User: The target is a rhodanese-related sulfurtransferase: MKSVKEMVDEANAIVDHLPGAEALALHGREDVTFVDLRDIRELKREGRVPGAFHCPRGMLEFWLDPASPYANDVFQKGGTYVFFCAAGWRSALAARTAQEMGLEGVTHIEDGFAGWRDAGGAVETD
The starting binder is a nanobody: QVQLVETGGGLVQPGGSLRLSCTASGFSINSANLTWYRQAPGKQRELVAVIASVTGRTNYTDSVRGRFTISRDNTKNMVYLQMNSLKPEDTAVYYCNVNNTSSWGQGTQVTVSS

In silico complex, binder last:
């Protein structure tokens, strides 16, 4: 049985990634879209990155595919997409999938929302 | 339609050098994650090198680290693999890939032999 740790390590070998501290420099740029892959309960409990687009991990492929009935125009903007989840594991797998589907400019926060918060990134609550 | 054409392979003696090129067409490589893979007879295709799309970070499989260098030329829409200090175990068909898609070119054969 292939472990999720092994899958994450393999994804991170071939996808772009950066620590939360470096992601701070990208926040607020017009050509950058932060994509929050966490479950809505995590956003409600832990807060949000201001301006991030919420795309739960389970919907990603369906919102990415322009031929899907669930396609979301956010993925047609172009520029840079900064994926993140809580700790960087779901976002590593998501970044690999998105690149395989043809999304350009994809990176992800390797230490997730936790790393973002630890680096002093902005957080907003409902 | 994405198309990838690998060139620059050949027969070389141990210790020699080759520079592989990959021409991409049908899209711009500017924002793409770029990789080289290789496949020896009877083996699975394996990662060789990556150059990341946003950060520009490079990574290499351990067996080639220090000997191979991946690079890109966005103006020519090309990816390169400079291979130095070649060894017989580097013998394989080499493939480039863009965004780690399932679309592959024909590859270019590298043979390292006395």
């Amino acid at each position: 049985m292939k472990s999720v740790k092994e899958m994450v390590d393999e994804a991170n070998a071939i996808v772009d990634h950066l620590p939360g501290a470096e992601a701070l420099a990208l926040h607020g740029r017009e050509d950058v879209t932060f994509v929050d892959l966490r479950d809505i309960r995590e956003l409600k409990r832990e807060g949000r990155v201001p301006g991030a687009f919420h795309c739960p991990r389970g919907m990603l492929e369906f919102w990415l595919d322009p031929a899907s009935p669930y396609a979301n125009d956010v993925f047609q903007k172009g520029g840079t997409y900064v994926f993140f989840c809580a700790a960087g594991w779901r976002s590593a797998l998501a970044a690999r999938t998105a690149q395989e589907m043809g999304l350009e400019g994809v990176t992800h926060i390797e230490d997730g929302f936790a790393g973002w918060r630890d680096a002093g990134g902005a957080v907003e609550t409902d | 339609q994405v198309q990838l054409v690998e060139t620059g392979g050949g027969l070389v003696q141990p210790g020699g050098s080759l520079r592989l090129s990959c021409t991409a067409s049908g899209f711009s490589i500017n924002s793409a994650n770029l990789t080289w893979y290789r496949q020896a007879p009877g083996k699975q295709r394996e990662l060789v090198a990556v150059i990341a799309s946003v950060t520009g970070r490079t990574n290499y499989t351990d067996s080639v680290r220090g000997r191979f260098t991946i690079s890109r030329d966005n103006t020519k829409n090309m990816v390169y693999l400079q291979m130095n200090s070649l060894k017989p175990e580097d013998t394989a068909v080499y493939y480039c890939n863009v965004n780690n898609t399932s679309s592959w070119g024909q590859g270019t054969q590298v043979t390292v032999s006395s």
Where is the site?

Advisor: It spans target residues Asn12 to Pro19 and Glu104 to Thr107, with neighbours including Glu22, Thr80 and Gln99. Numbering is sequential along each chain, not an antibody scheme. Every structure and mutation effect here is inferred from a model's predictions, not measured.

User: What do p.Ser53Leu and p.Thr55Val do in the binder's CDR2?

Advisor: They are predicted to be very damaging. Binder Ser53 only grazes target Asp16 and Val106, but Thr55 hydrogen-bonds to Asp16 through both backbone and side chain. The variant cannot be placed reliably, perhaps because valine lacks that hydroxyl.

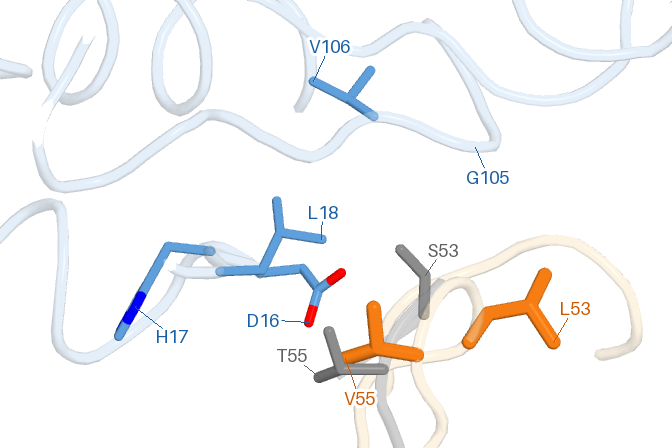
Mutations p.Thr55Val and p.Ser53Leu near target Asp16 and Val106, with old side chains gray, new ones orange and target residues blue. Throughout, dashed lines are the polar contacts of just the one model drawn; some don't hold up in repeat predictions, and the text doesn't count them.

User: And p.Ser28His, p.Thr55Asn and p.Arg57Pro?

Advisor: They score far below the incumbent, still the starting design. Binder Ser28 and Arg57 hardly reach the target, whereas Thr55 holds target Asp16. Changing that contact or constraining CDR2 with proline could explain why no dependable pose emerges.

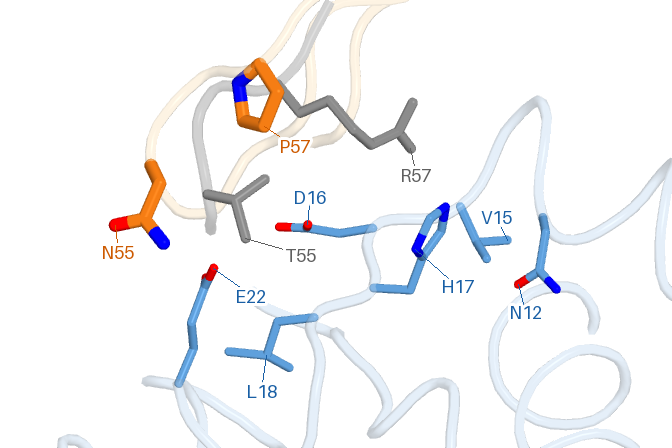
Mutations p.Arg57Pro and p.Thr55Asn, overlaid on the earlier pose, near target Asp16 and His17.

User: What about p.Thr55Tyr alone?

Advisor: The predicted effect is strongly negative, and the placement becomes uncertain. Tyrosine keeps a hydroxyl, but its ring probably holds it too far out to reproduce threonine's bond to target Asp16.

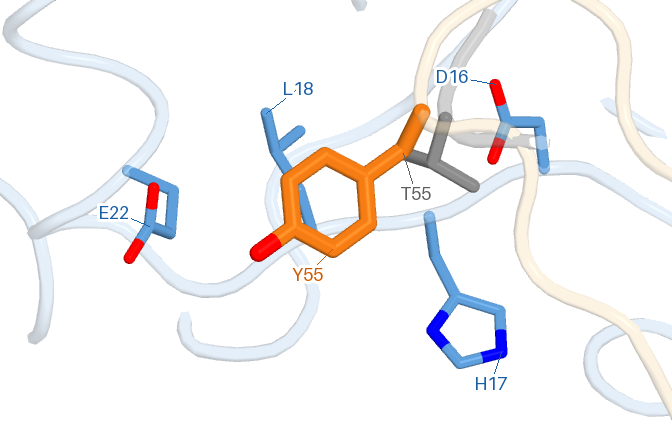
Mutation p.Thr55Tyr beside target Asp16 and Leu18.

User: How do p.Ser31Met, p.Ser53Asp, p.Arg57Leu and p.Asn100Phe fare?

Advisor: By the model, this variant is much less likely to bind, and its contacts are unresolved. Phenylalanine cannot replace binder Asn100's hydrogen bond to the target's Ile14 backbone, and binder Asp53 might repel target Asp16. Neither cause is isolated.

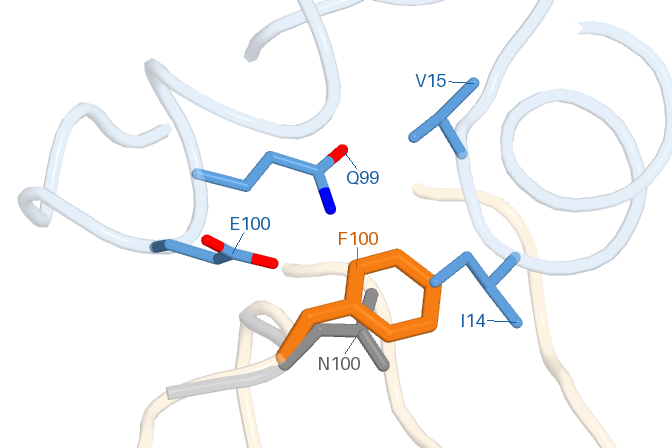
Mutation p.Asn100Phe, overlaid on the earlier pose, near target Ile14 and Gln99.

User: And p.Ser28Trp, p.Val50Trp and p.Val54Lys?

Advisor: This step scores far below the incumbent, without a trustworthy pose. Binder Val50 rests against target Ile14, and Val54 nestles among target Thr80, Gly105 and Thr107. Those spaces may not accept bulk or charge.

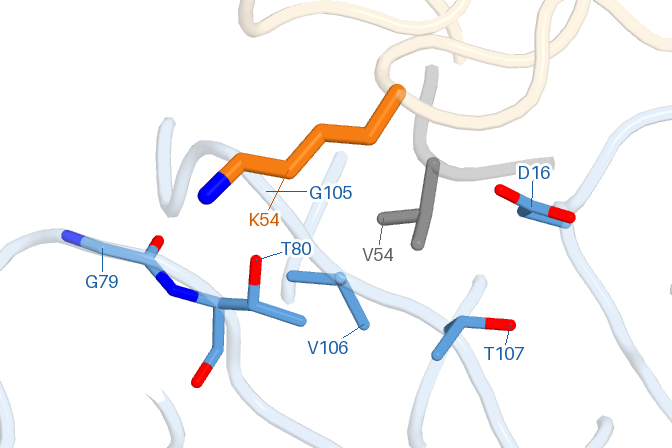
Mutation p.Val54Lys, overlaid on the earlier pose, near target Thr80, Gly105 and Thr107.

User: What does p.Ala32Asn do in CDR1?

Advisor: It is predicted to be advantageous and gives a new incumbent. Binder Ala32 has no lasting contact, while asparagine lies against target Glu104 and hydrogen-bonds to it. An amide donor reaching this acidic residue plausibly explains the gain.

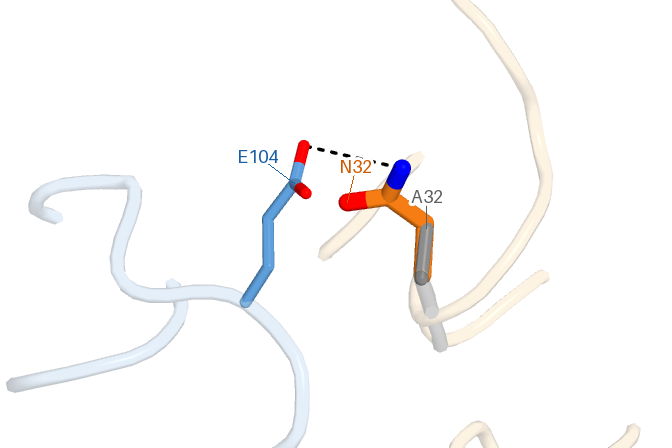
Mutation p.Ala32Asn beside target Glu104.

User: What about p.Ser31Asn, p.Asn32Phe, p.Ser53Asn and p.Asn99Leu?

Advisor: Their predicted effect is strongly negative, leaving the pose in doubt. Phenylalanine removes the amide that bonds to target Glu104. The other mutations may disturb contacts with target Gly105, Val106 and Gln99.

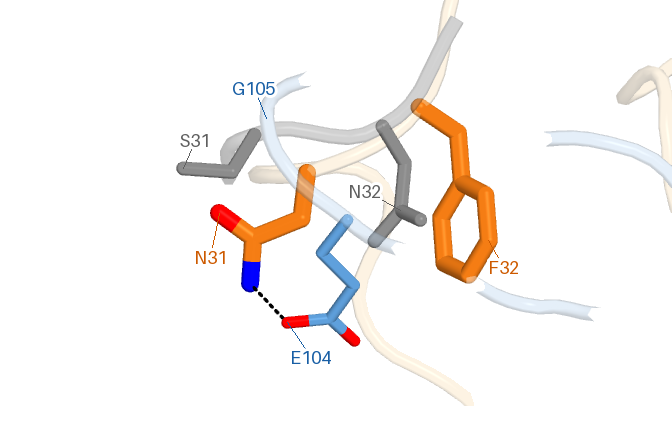
Mutations p.Ser31Asn and p.Asn32Phe near target Glu104 and Gly105.

User: And p.Ser31Asp by itself?

Advisor: It is predicted to be highly damaging. The backbone hydrogen bond to target Gly105 survives, but the new carboxylate sits close to target Glu104, so charge repulsion is the likely cause.

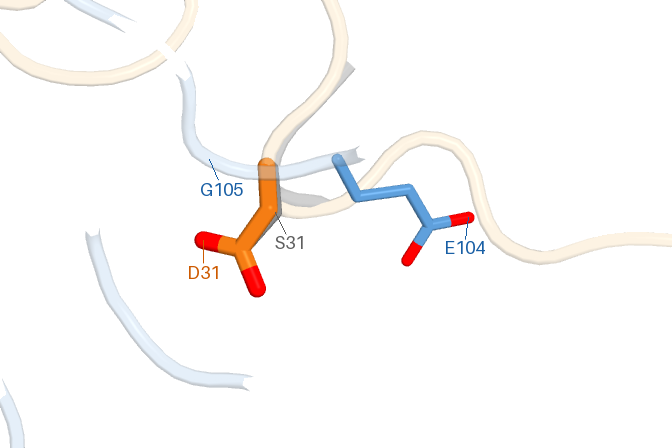
Mutation p.Ser31Asp beside target Glu104 and Gly105.

User: How about p.Ser31Lys, p.Asn33His, p.Thr55Asn and p.Asn100Phe?

Advisor: They score far below the incumbent, with no clear placement. Binder Asn33 and Asn100 both bond to the target's Ile14 backbone, and Thr55 to target Asp16. Replacing them together could mask any benefit from lysine near target Glu104.

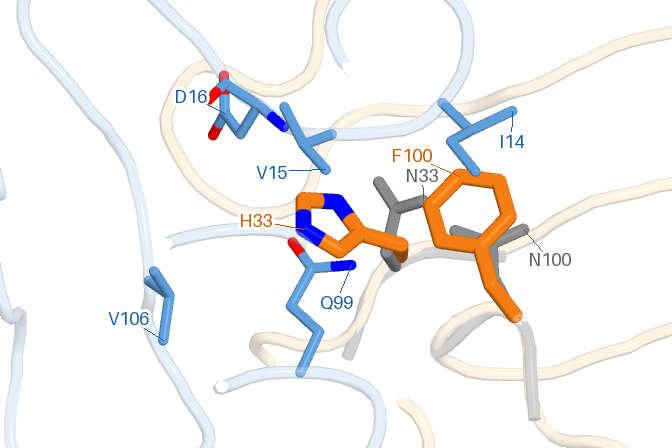
Mutations p.Asn100Phe and p.Asn33His, overlaid on the earlier pose, near target Ile14 and Gln99.

User: What happens with p.Asn32Asp, p.Val50Ile, p.Thr55Val and p.Asn100Gln?

Advisor: Binding becomes much less likely, by the model, and the new contacts cannot be trusted. Plausible liabilities are an acid facing target Glu104 and the loss of the hydroxyl that bonds to target Asp16.

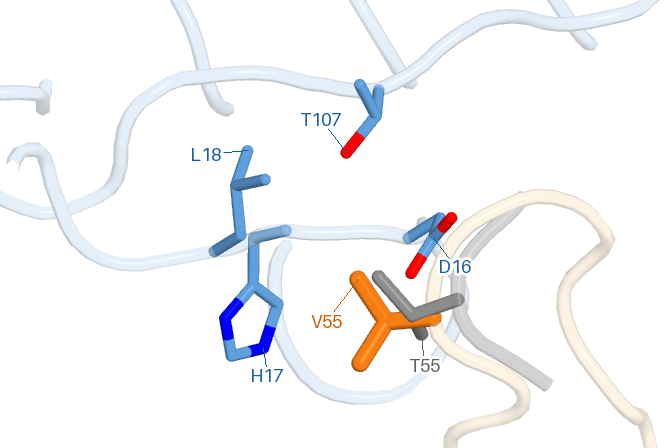
Mutation p.Thr55Val near target Asp16 and Leu18.

User: And p.Ser31Arg, p.Ala52Gly and p.Asn100Asp?

Advisor: The predicted effect is positive, and all three carry forward. Binder Arg31 keeps the backbone bond to target Gly105, adding a salt bridge to Glu104 and a hydrogen bond to Gly79's backbone. Binder Gly52 largely loses alanine's contact with target Asp16, while neighbouring Ser53 gains a backbone bond to it.

In CDR3, Asp100 trades the hydrogen bond to target Ile14 for a salt bridge with target Arg96, though it also nears the target's acidic Glu100. Arginine's charge appears to suit its surroundings, but no mutation can take sole credit.

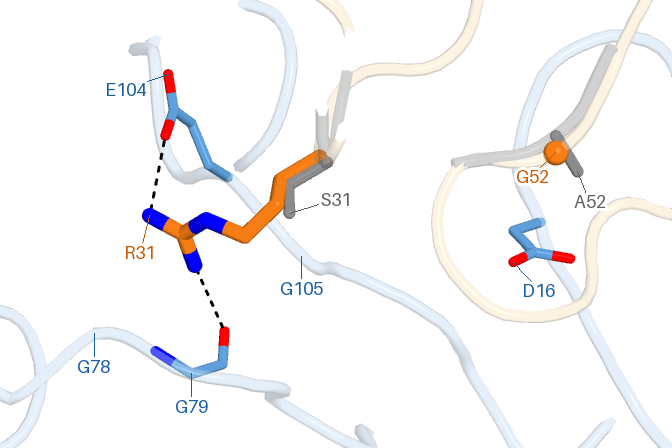
Mutations p.Ser31Arg and p.Ala52Gly near target Asp16, Gly79 and Glu104.

User: What about p.Asn30Ser, p.Gly52Phe, p.Ser53Gly and p.Arg57His?

Advisor: This variant scores above the incumbent and replaces it. Binder Phe52 lies across target Ile14, Val15 and Asp16, which may outweigh several losses. Binder Gly53 gives up serine's bonds to target Asp16 and Val106. Binder His57 hydrogen-bonds to target Glu22, replacing arginine's salt bridge there and its bond to target His17.

Elsewhere in the binder, position 30 still makes no stable contact, Leu47 and Val50 leave target Ile14, and Asn33 stops packing against target Gln99 as Asn99 gains a backbone bond to it.

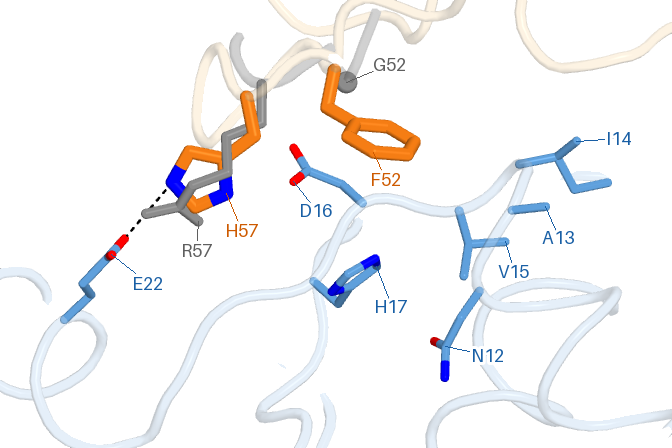
Mutations p.Gly52Phe and p.Arg57His near target Ile14, Val15, Asp16 and Glu22.

User: How do p.Phe52Glu and p.Val54Gln fare?

Advisor: They are predicted to be severely damaging, and no convincing pose remains. Both replace nonpolar packing residues with polar ones, and the glutamate may also repel target Asp16.

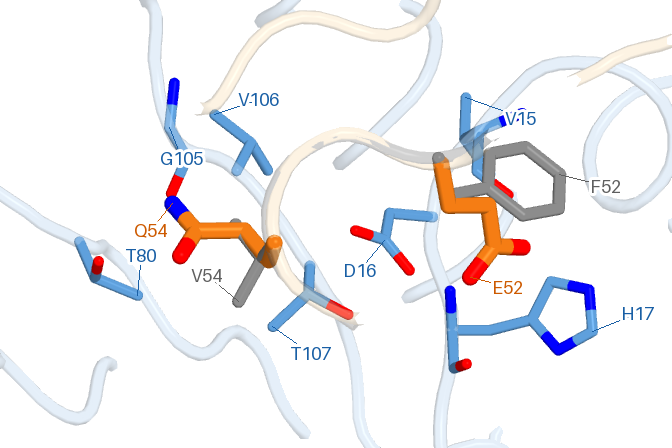
Mutations p.Phe52Glu and p.Val54Gln, overlaid on the earlier pose, near target Asp16 and Thr107.

User: And p.Phe52Gly alone?

Advisor: It scores below the incumbent, so phenylalanine stays. The ring's packing across target Ile14 to Asp16 shrinks to a glancing contact with Asp16. New contacts elsewhere, with target Thr80, Glu104 and Ala13, apparently do not compensate.

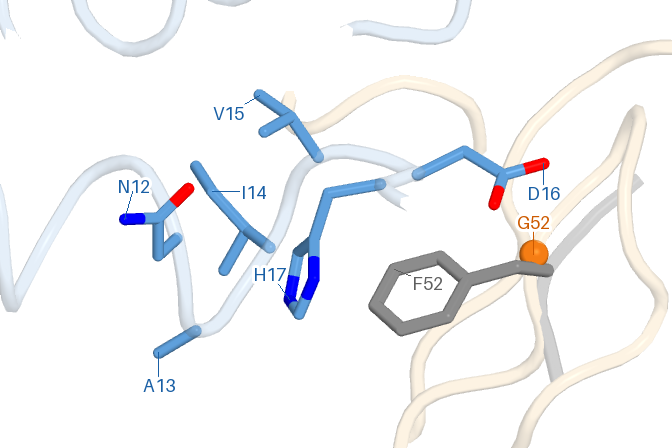
Mutation p.Phe52Gly beside target Ile14, Val15 and Asp16.

User: What do p.Thr55Ser and p.Thr101Ser do?

Advisor: By the model, the variant is more likely to bind, and it becomes the incumbent. Binder Ser55 packs less against target Asp16 but retains the hydrogen bonds to it and the contact with target Leu18. Binder position 101 has no persistent contact either way. Meanwhile binder Asn32 regains its bond to target Glu104, and His57 settles against target Leu18, so the gain may be indirect.

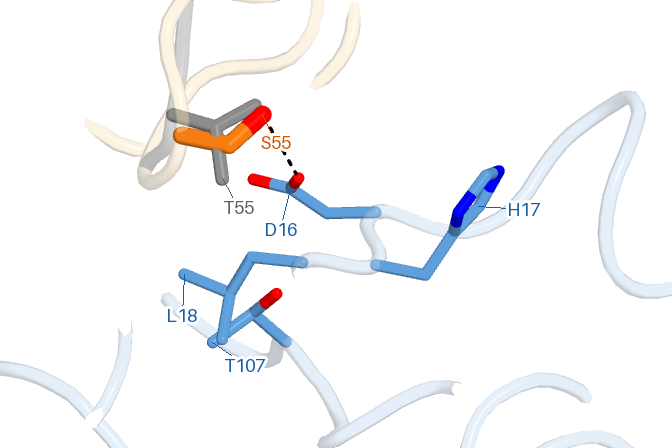
Mutation p.Thr55Ser near target Asp16 and Leu18.

User: And p.Asn32Ser, p.Asn33Ser, p.Ser55Leu and p.Asp100Asn?

Advisor: The predicted effect is strongly negative, with no reliable placement. Leucine lacks the hydroxyl for target Asp16, and the serines may be too short to keep the asparagines' bonds to target Glu104 and Gln99.

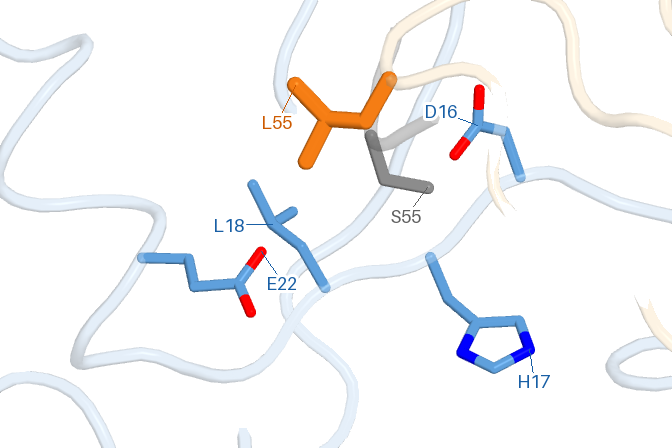
Mutation p.Ser55Leu near target Asp16 and Leu18.

User: Which design is best overall?

Advisor: The one from the p.Thr55Ser and p.Thr101Ser step, which scores far above the start. Relative to the start, it also carries p.Asn30Ser, p.Ser31Arg, p.Ala32Asn, p.Ala52Phe, p.Ser53Gly, p.Arg57His and p.Asn100Asp, and its interface is confidently predicted.

Its sequence is: QVQLVETGGGLVQPGGSLRLSCTASGFSISRNNLTWYRQAPGKQRELVAVIFGVSGHTNYTDSVRGRFTISRDNTKNMVYLQMNSLKPEDTAVYYCNVNDSSSWGQGTQVTVSS

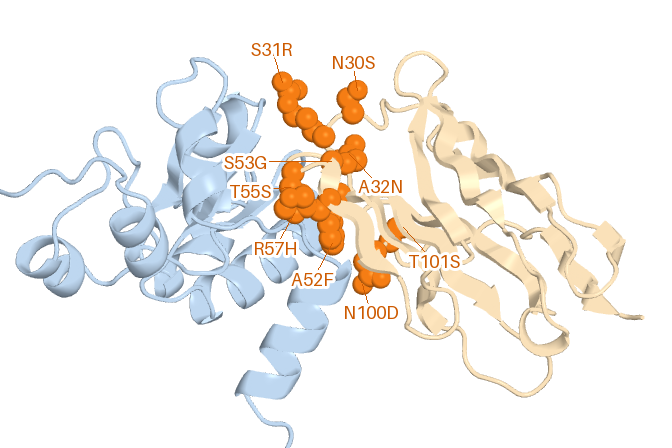
The final complex, with the target pale blue, the binder pale orange and side chains that differ from the start as orange spheres.

User: What does this target want from a binder?

Advisor: The predictions favor a CDR2 built around target Asp16: an aromatic ring at 52, a compact valine at 54 and a small hydroxyl side chain at 55, with His57 reaching target Leu18 and Glu22.

In CDR1 they favor an amide at 32 for target Glu104 and, less certainly, arginine at 31, whose salt bridge in the final design is to the target's Asp31. Binder Asn33 and Asn99 hold target Gln99, while binder Asp100 rests on target Ile14.

Single mutations argue against aspartate at binder position 31, glycine in place of Phe52, and tyrosine at 55. Combined steps suggest also avoiding acids at 32 or 52, long polar side chains at 54, and any loss of the hydroxyl at 55.